A lone tryptophan sits among the hydrophobic side chains of the site considered here, on a type I restriction endonuclease from Alphaproteobacteria. The target sequence may be just one domain of the enzyme, and the design is a 66-residue minibinder.

Target: MSTGKDHTSPDATYPLARPGNYTGFSEALVENAAIDLMKDLGWRFEDPVMIAPDGPQRRRVSNTEVILQGLLEEAAQRLNPHIPDEALRSALKRVQVSETPSLIEENRRIHRFLVDGIDVEYRRPDGTIKGDKVRLIDFANPSNNDLMVTHQFTVVEGGHNRRPDVVAFVNGLPLVVIELKNAASENAT

Starting binder: MPNYVLKAKFFGKVDKYIYLTILAAILYLQLLNKNIKIEIERDDELDDEELELLLKYYKQVKNKYS

In silico complex, binder last:
């Protein structure tokens, strides 16, 4: 018995066949297009299922974390090769220990660390103490930075779930959020 | 009237390469779909060098998909 066929998925080429349901154009199509364009410009995509707290290549232990510590630690070591790992770890704890896992509220703290660096002290082999600054982004040589983009990145903030459509990480720091909104829902009374 | 609004928010200071690759991607996406309005929340103005780099990235994407 030949079965009737469901229409194909509402992809970018999906025709506008029904009134009020021409969202055969979907937010997922625009998100994927944005991610594909970023990949063409040097960004690495990581699958949200794989990097989730319950995923096989998790980047964080819970959805209350917004900073990807492994990526940040790797970048800190790469950008500050003369600073001992113990001092780097101490500096990065100041970044990781956030009072709120809000992407928006991290801005002021992260801005100061990005601009000024993080002050550290460590003992040299000759016994002297050296003051230094940990750099989190290489502004002089952008190819030294790790650029990663993902989507469906769930964040629990003050007991509420948030899921920005696209999040771009620089050295494990969530510095760019891209959201797609339906303009009709934005303008509804 | 656009059917969708794409909002890009930048947190903290980002390198110009990072900013401009994202800007080029979303501007080209707007070219492909006139029903998308782009809103960018950043105060910085682009100098001449940054504008040239933006055009380079925009052409890179456009040439691949045109």
């Amino acid at each position: 018995m030949s079965t009737g066929k469901d229409h194909t998925s509402p992809d970018a080429t999906y025709p506008l066949a029904r009134p009020g349901n021409y969202t055969g154009f979907s937010e997922a199509l625009v998100e994927n297009a944005a991610i594909d364009l970023m990949k063409d410009l040097g960004w690495r995509f990581e699958d949200p299922v794989m990097i989730a707290p319950d995923g096989p290549q998790r980047r964080r232990v819970s959805n209350t974390e917004v900073i990807l510590q492994g990526l940040l630690e790797e970048a800190a070591q790469r950008l500050n090769p003369h600073i001992p790992d113990e001092a780097l770890r101490s500096a990065l704890k100041r970044v990781q220990v956030s009072e709120t896992p809000s992407l928006i509220e991290e801005n002021r703290r992260i801005h100061r660390f990005l601009v000024d660096g993080i002050d550290v002290e460590y003992r040299r082999p000759d016994g002297t103490i050296k003051g230094d600054k940990v750099r989190l982004i290489d502004f002089a040589n952008p190819s030294n930075n790790d650029l990663m983009v993902t989507h469906q990145f769930t964040v629990v903030e003050g007991g509420h779930n948030r899921r920005p459509d696209v999040v771009a990480f620089v050295n494990g720091l969530p510095l760019v959020v891209i959201e797609l909104k339906n303009a009709a829902s934005e303008n509804a009374t | 009237m656009p059917n969708y609004v794409l909002k890009a928010k930048f947190f903290g200071k980002v390198d110009k390469y990072i900013y401009l690759t994202i800007l080029a991607a979303i501007l080209y996406l707007q070219l492909l779909n006139k029903n998308i309005k782009i809103e960018i929340e950043r105060d910085d103005e682009l100098d001449d060098e940054e504008l040239e780099l933006l055009l380079k990235y925009y052409k890179q994407v456009k040439n691949k998909y045109s």

All structures and outcomes below are model predictions, and none has been checked by experiment.

## Round 1: V61L

Binder Val61 lies in the second helix, with no contacts to report because the starting design cannot be placed reliably on the target. Gain, loss or no change from V61L?

Result: A predicted gain, and V61L is kept. Leu61 rests against target Leu37 and Leu41, suggesting that the longer side chain reaches a hydrophobic patch that helps anchor the binder.

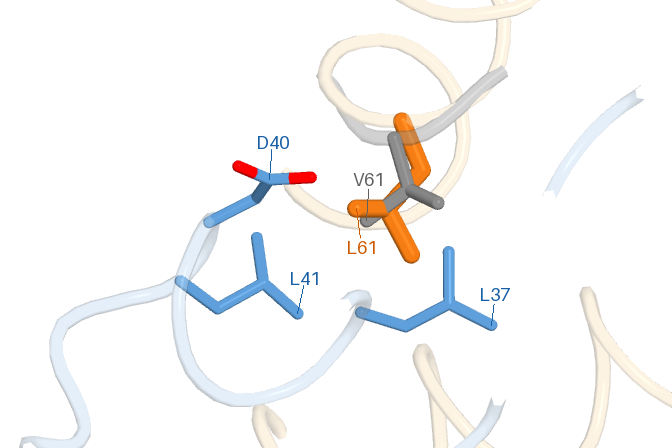
V61L near target Leu37, Asp40 and Leu41, with the old side chain gray, the new one orange and target residues blue. Throughout, dashed lines are the polar contacts of just the one model drawn; a bond that most other predictions lack is treated as absent in the text.

## Round 2: I26T

Ile26, in the binder's first helix, only grazes target Ile178. Does I26T reduce affinity?

Result: No, predicted affinity seems steady, and Ile26 stays. Threonine makes no lasting target contact, and binder Tyr17 loses its contacts with target Leu41 and Leu147. Position 26 probably contributes little directly.

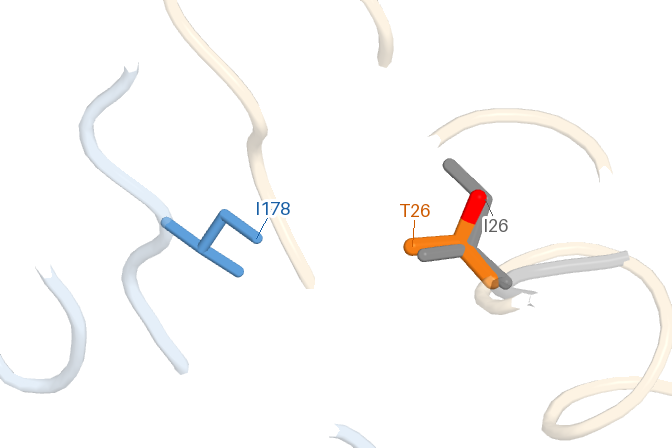
I26T beside target Ile178.

## Round 3: I22L

Binder Ile22, also in the first helix, nestles against target Met38, Trp43 and Val176. Is the I22L variant a poorer binder than the best design so far?

Result: Yes, it is predicted to be poorer and is dropped. No dependable binding arrangement emerges. Leucine matches isoleucine in size, so the pocket may be sensitive to where the side chain branches.

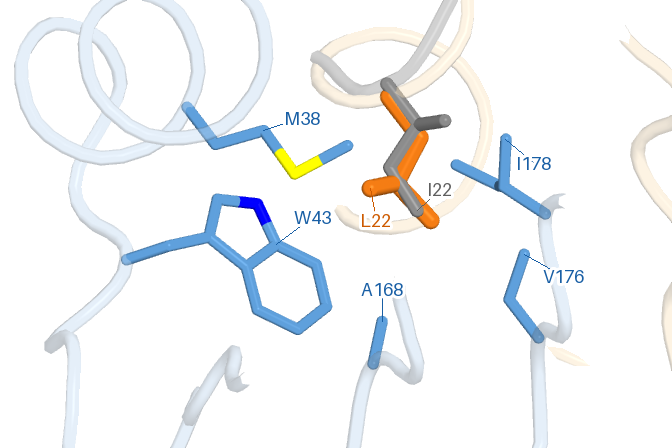
I22L among target Met38, Trp43 and Val176.

## Round 4: L6Y

Leu6, on the binder's first strand, lies against target Ile178 and Leu180. Gain, loss or no change from L6Y?

Result: A large predicted loss, so Leu6 stays. The variant's placement is uncertain, perhaps because a bulky ring with a polar tip fits poorly against these aliphatic residues.

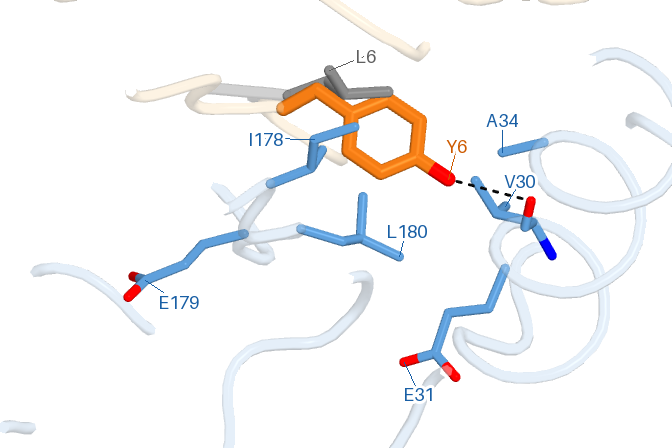
L6Y near target Val30, Ile178 and Leu180.

## Round 5: K13W

Binder Lys13 sits in a loop and leans on target Val115 and Phe139. Does K13W reduce affinity?

Result: Yes, modelled affinity seems to decrease, and Lys13 is retained. Trp13 instead touches target His111 and hydrogen-bonds to it through the binder backbone. Lysine's flexible carbon chain may follow this surface better than a rigid ring.

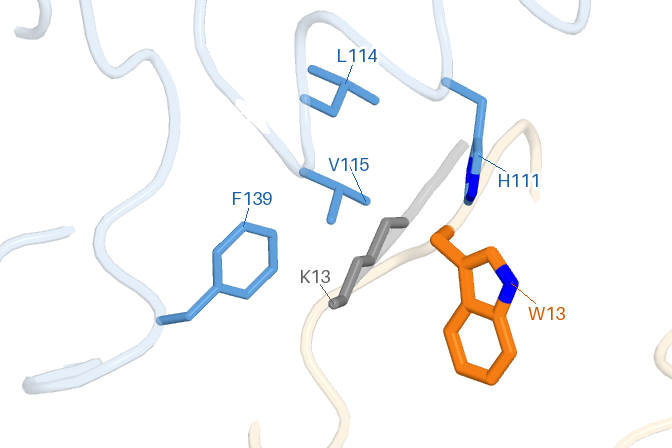
K13W with target His111, Val115 and Phe139.

## Round 6: N3D

Asn3, in a loop near the binder's N-terminus, shares a backbone hydrogen bond with target Ala183. Is the N3D variant a poorer binder than the best design so far?

Result: No, it is predicted to bind better, and N3D joins V61L. The backbone bond persists, while binder Ile36 picks up target Phe25 and binder Phe11 leaves target Ile104. The negative charge may help, though the local contacts do not show how.

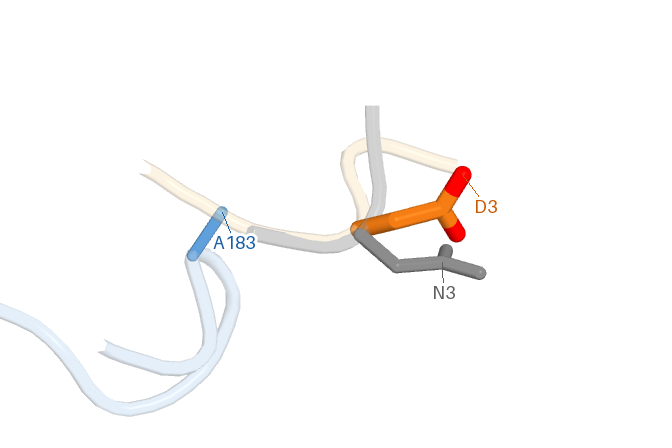
N3D beside target Ala183.

## Round 7: I36S

Ile36, on the binder's second strand, touches target Phe25 and Val30. Gain, loss or no change from I36S?

Result: A large computed loss, and the mutation is discarded. The binder no longer docks convincingly, probably because small, polar serine cannot supply the same hydrophobic packing.

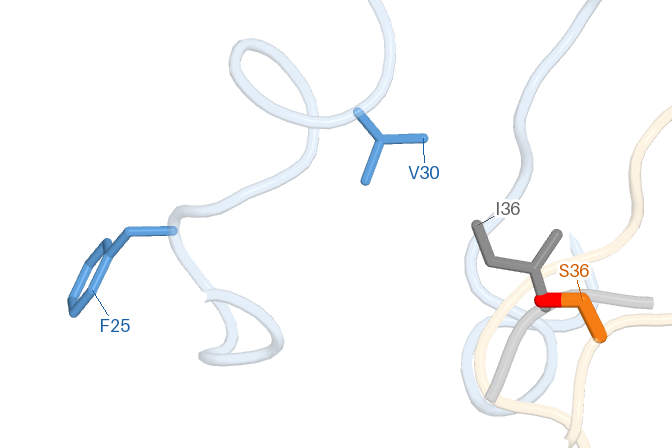
I36S near target Phe25 and Val30.

## Round 8: I22F

Binder Ile22 still occupies the pocket formed by target Met38, Trp43 and Val176. Does I22F reduce affinity?

Result: Yes, predicted affinity falls sharply, so Ile22 remains. The model finds no reliable complex. Together with I22L, this suggests that the pocket needs isoleucine's shape as well as its hydrophobicity.

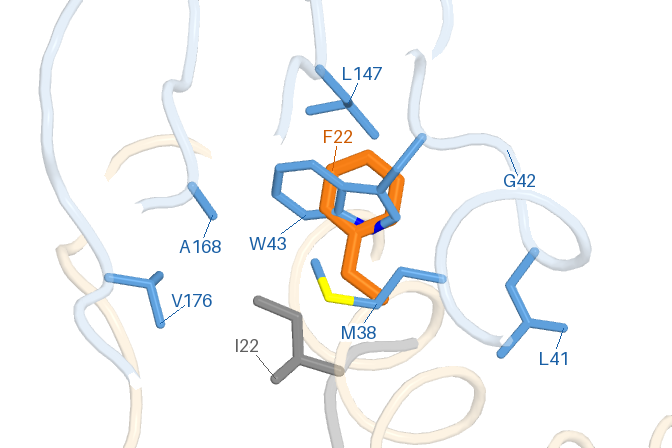
I22F overlaid on the earlier design's pose, near target Met38, Trp43 and Val176.

## Round 9: D3Q

Binder Asp3 pairs backbone to backbone with target Ala183. Is the D3Q variant a poorer binder than the best design so far?

Result: Yes, a poorer binder in the model, and Asp3 stays. Gln3 keeps the backbone bond, but binder Lys13 and Ile36 lose target His111 and Phe25, respectively. A potentially repulsive approach between binder Glu39 and target Glu186 also disappears. Aspartate outperforms both neutral amides, which hints that its charge matters.

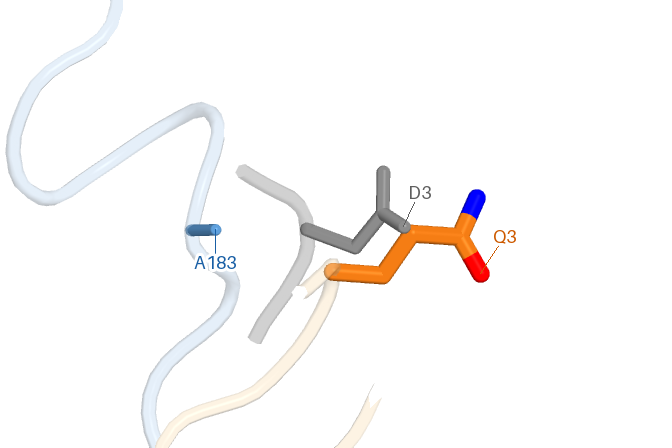
D3Q beside target Ala183.

## Round 10: L61W

From the binder's second helix, Leu61 meets target Leu37 and Leu41. Gain, loss or no change from L61W?

Result: A large predicted loss, so Leu61 is kept. The variant has no well-defined place on the target. Valine may be too short here and tryptophan too bulky.

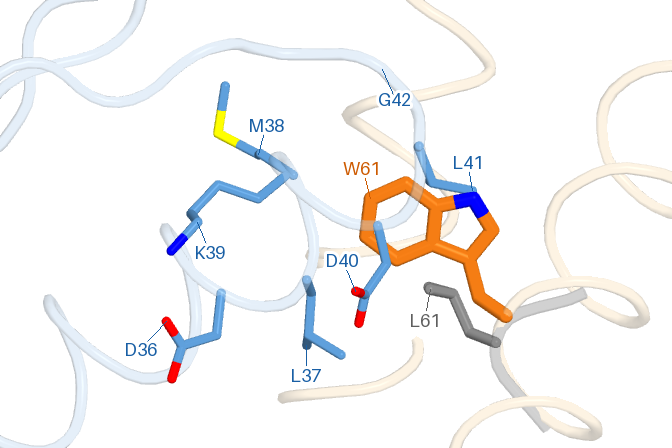
L61W overlaid on the earlier design's pose, near target Leu37, Asp40 and Leu41.

## Round 11: I18A

Ile18, in the binder's first helix, presses against target Trp43, Leu147 and Val170. Does I18A reduce affinity?

Result: No, predicted affinity increases greatly, and I18A is carried forward. Ala18 touches only target Trp43. Binder Tyr4 moves from target Phe25 to Ser26, and binder Ile36 also leaves Phe25. Isoleucine may have crowded the interface, with alanine letting the helix settle more comfortably.

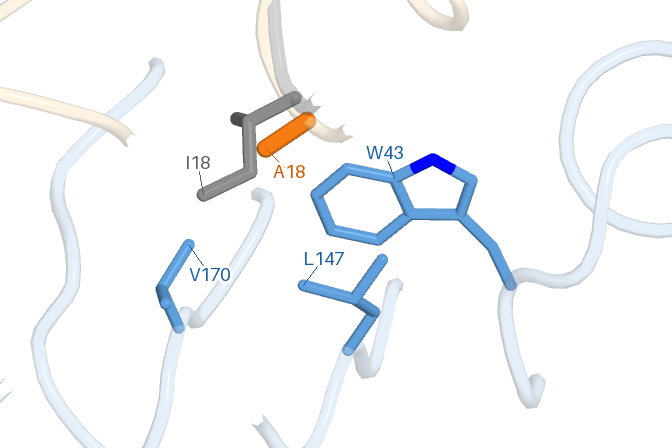
I18A with target Trp43, Leu147 and Val170.

## Round 12: A25K

Binder Ala25, two turns further along that helix, sits against target Leu37. Is the A25K variant a poorer binder than the best design so far?

Result: Yes, it is predicted to be far poorer and is set aside. No trustworthy placement remains, plausibly because a long, charged side chain cannot fit this close hydrophobic contact.

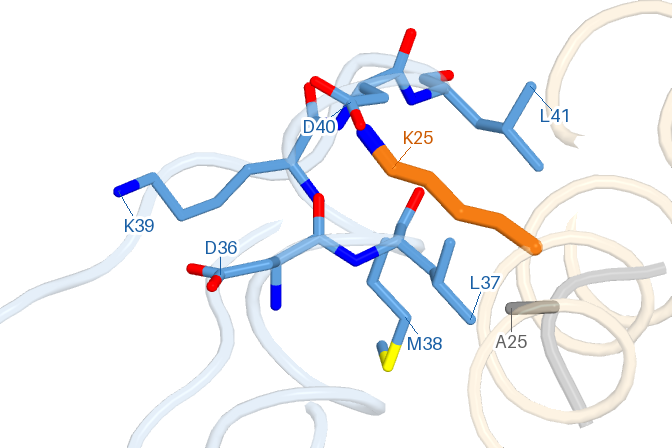
A25K overlaid on the earlier design's pose, near target Leu37, Met38 and Leu41.

## Round 13: A24M

The neighboring binder residue, Ala24, just brushes target Leu41. Gain, loss or no change from A24M?

Result: A large modelled loss, so Ala24 stays. Met24 packs against target Leu41, binder Ala25 shifts from target Leu37 to Met38, and binder Tyr28 gains target Ala33. Binder Leu29 and Ile36 lose target Leu37 and Val30, respectively. The added bulk appears to push the helix out of its preferred position.

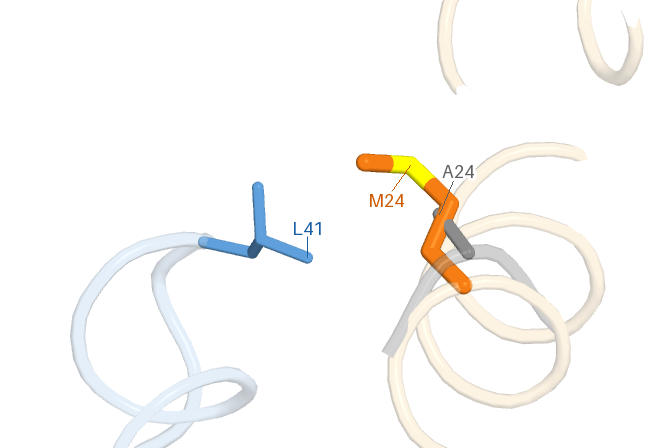
A24M beside target Leu41.

## Round 14: D15E

Asp15, in the loop before the binder's first helix, touches target Phe139. Does D15E reduce affinity?

Result: Yes, computed affinity seems to decrease, and Asp15 is retained. Glu15 reaches target Ile137 as well as Phe139, and binder Ala25 gains target Met38. However, binder Gly12 loses its hydrogen bond to target Asn107, and binder Val14 leaves target Leu175. The longer side chain may displace the loop.

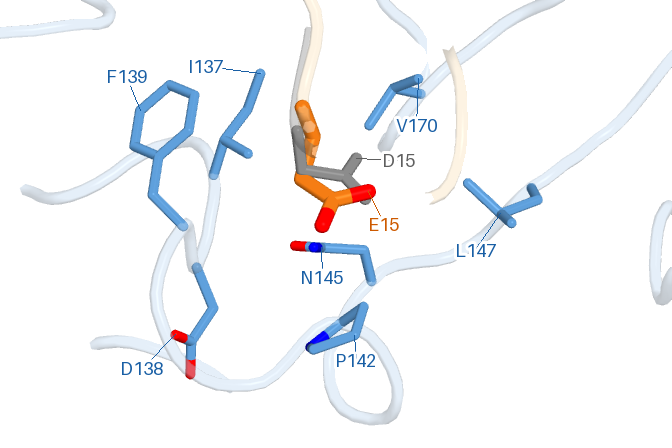
D15E near target Ile137 and Phe139.

## Round 15: V14D

Binder Val14, in the same loop, rests on target Leu175. Is the V14D variant a poorer binder than the best design so far?

Result: Yes, it is expected to bind far more poorly, so Val14 remains. The complex is no longer modelled with confidence, probably because burying a carboxylate against a hydrophobic surface is costly.

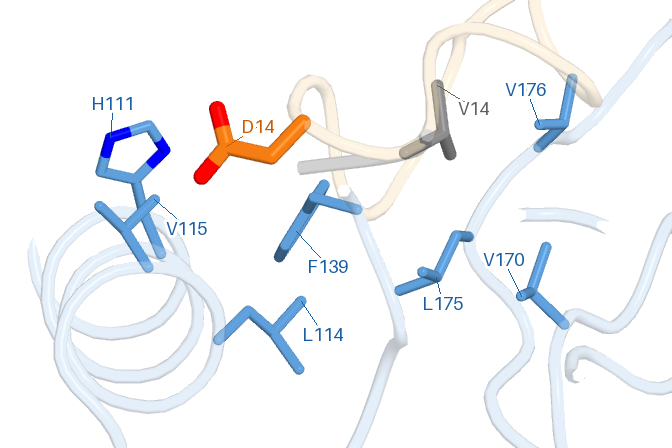
V14D overlaid on the earlier design's pose, near target Leu114, Phe139 and Leu175.

## What this target wants

The best design overall carries N3D, I18A and V61L, and is predicted to bind far better than the start.

Final binder: MPDYVLKAKFFGKVDKYAYLTILAAILYLQLLNKNIKIEIERDDELDDEELELLLKYYKQLKNKYS

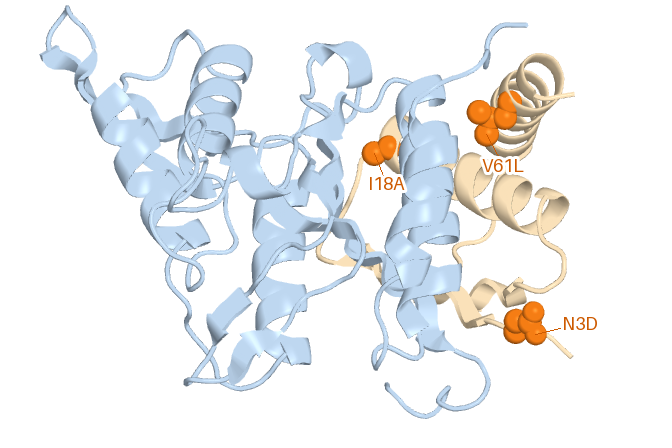
The final complex, with the target pale blue, the binder pale orange and the side chains changed by N3D, I18A and V61L as orange spheres.

The predictions favor a binder whose first strand pairs with the target's backbone from Leu175 to Lys181, through binder Val5, Lys7, Lys9 and Phe11. Just before that strand, they prefer aspartate to either amide at position 3.

Around this pairing, they favor medium-sized aliphatic side chains on the binder: Leu6 against target Ile178 and Leu180, Val14 against target Leu175, Ile22 in the pocket beside target Trp43, Ile36 against target Val30, and Leu61 against target Leu37 and Leu41. Where the first helix approaches the target closely, at binder positions 18, 24 and 25, they favor alanine. The binder's loop fares better with Lys13 and Asp15 than with the larger replacements tried, while position 26 tolerates threonine.

The predictions argue against aromatic rings at binder positions 6, 13, 22 and 61, and against polar or charged residues at 14, 25 and 36. On this surface, a side chain that fits seems to matter more than one that reaches additional target residues.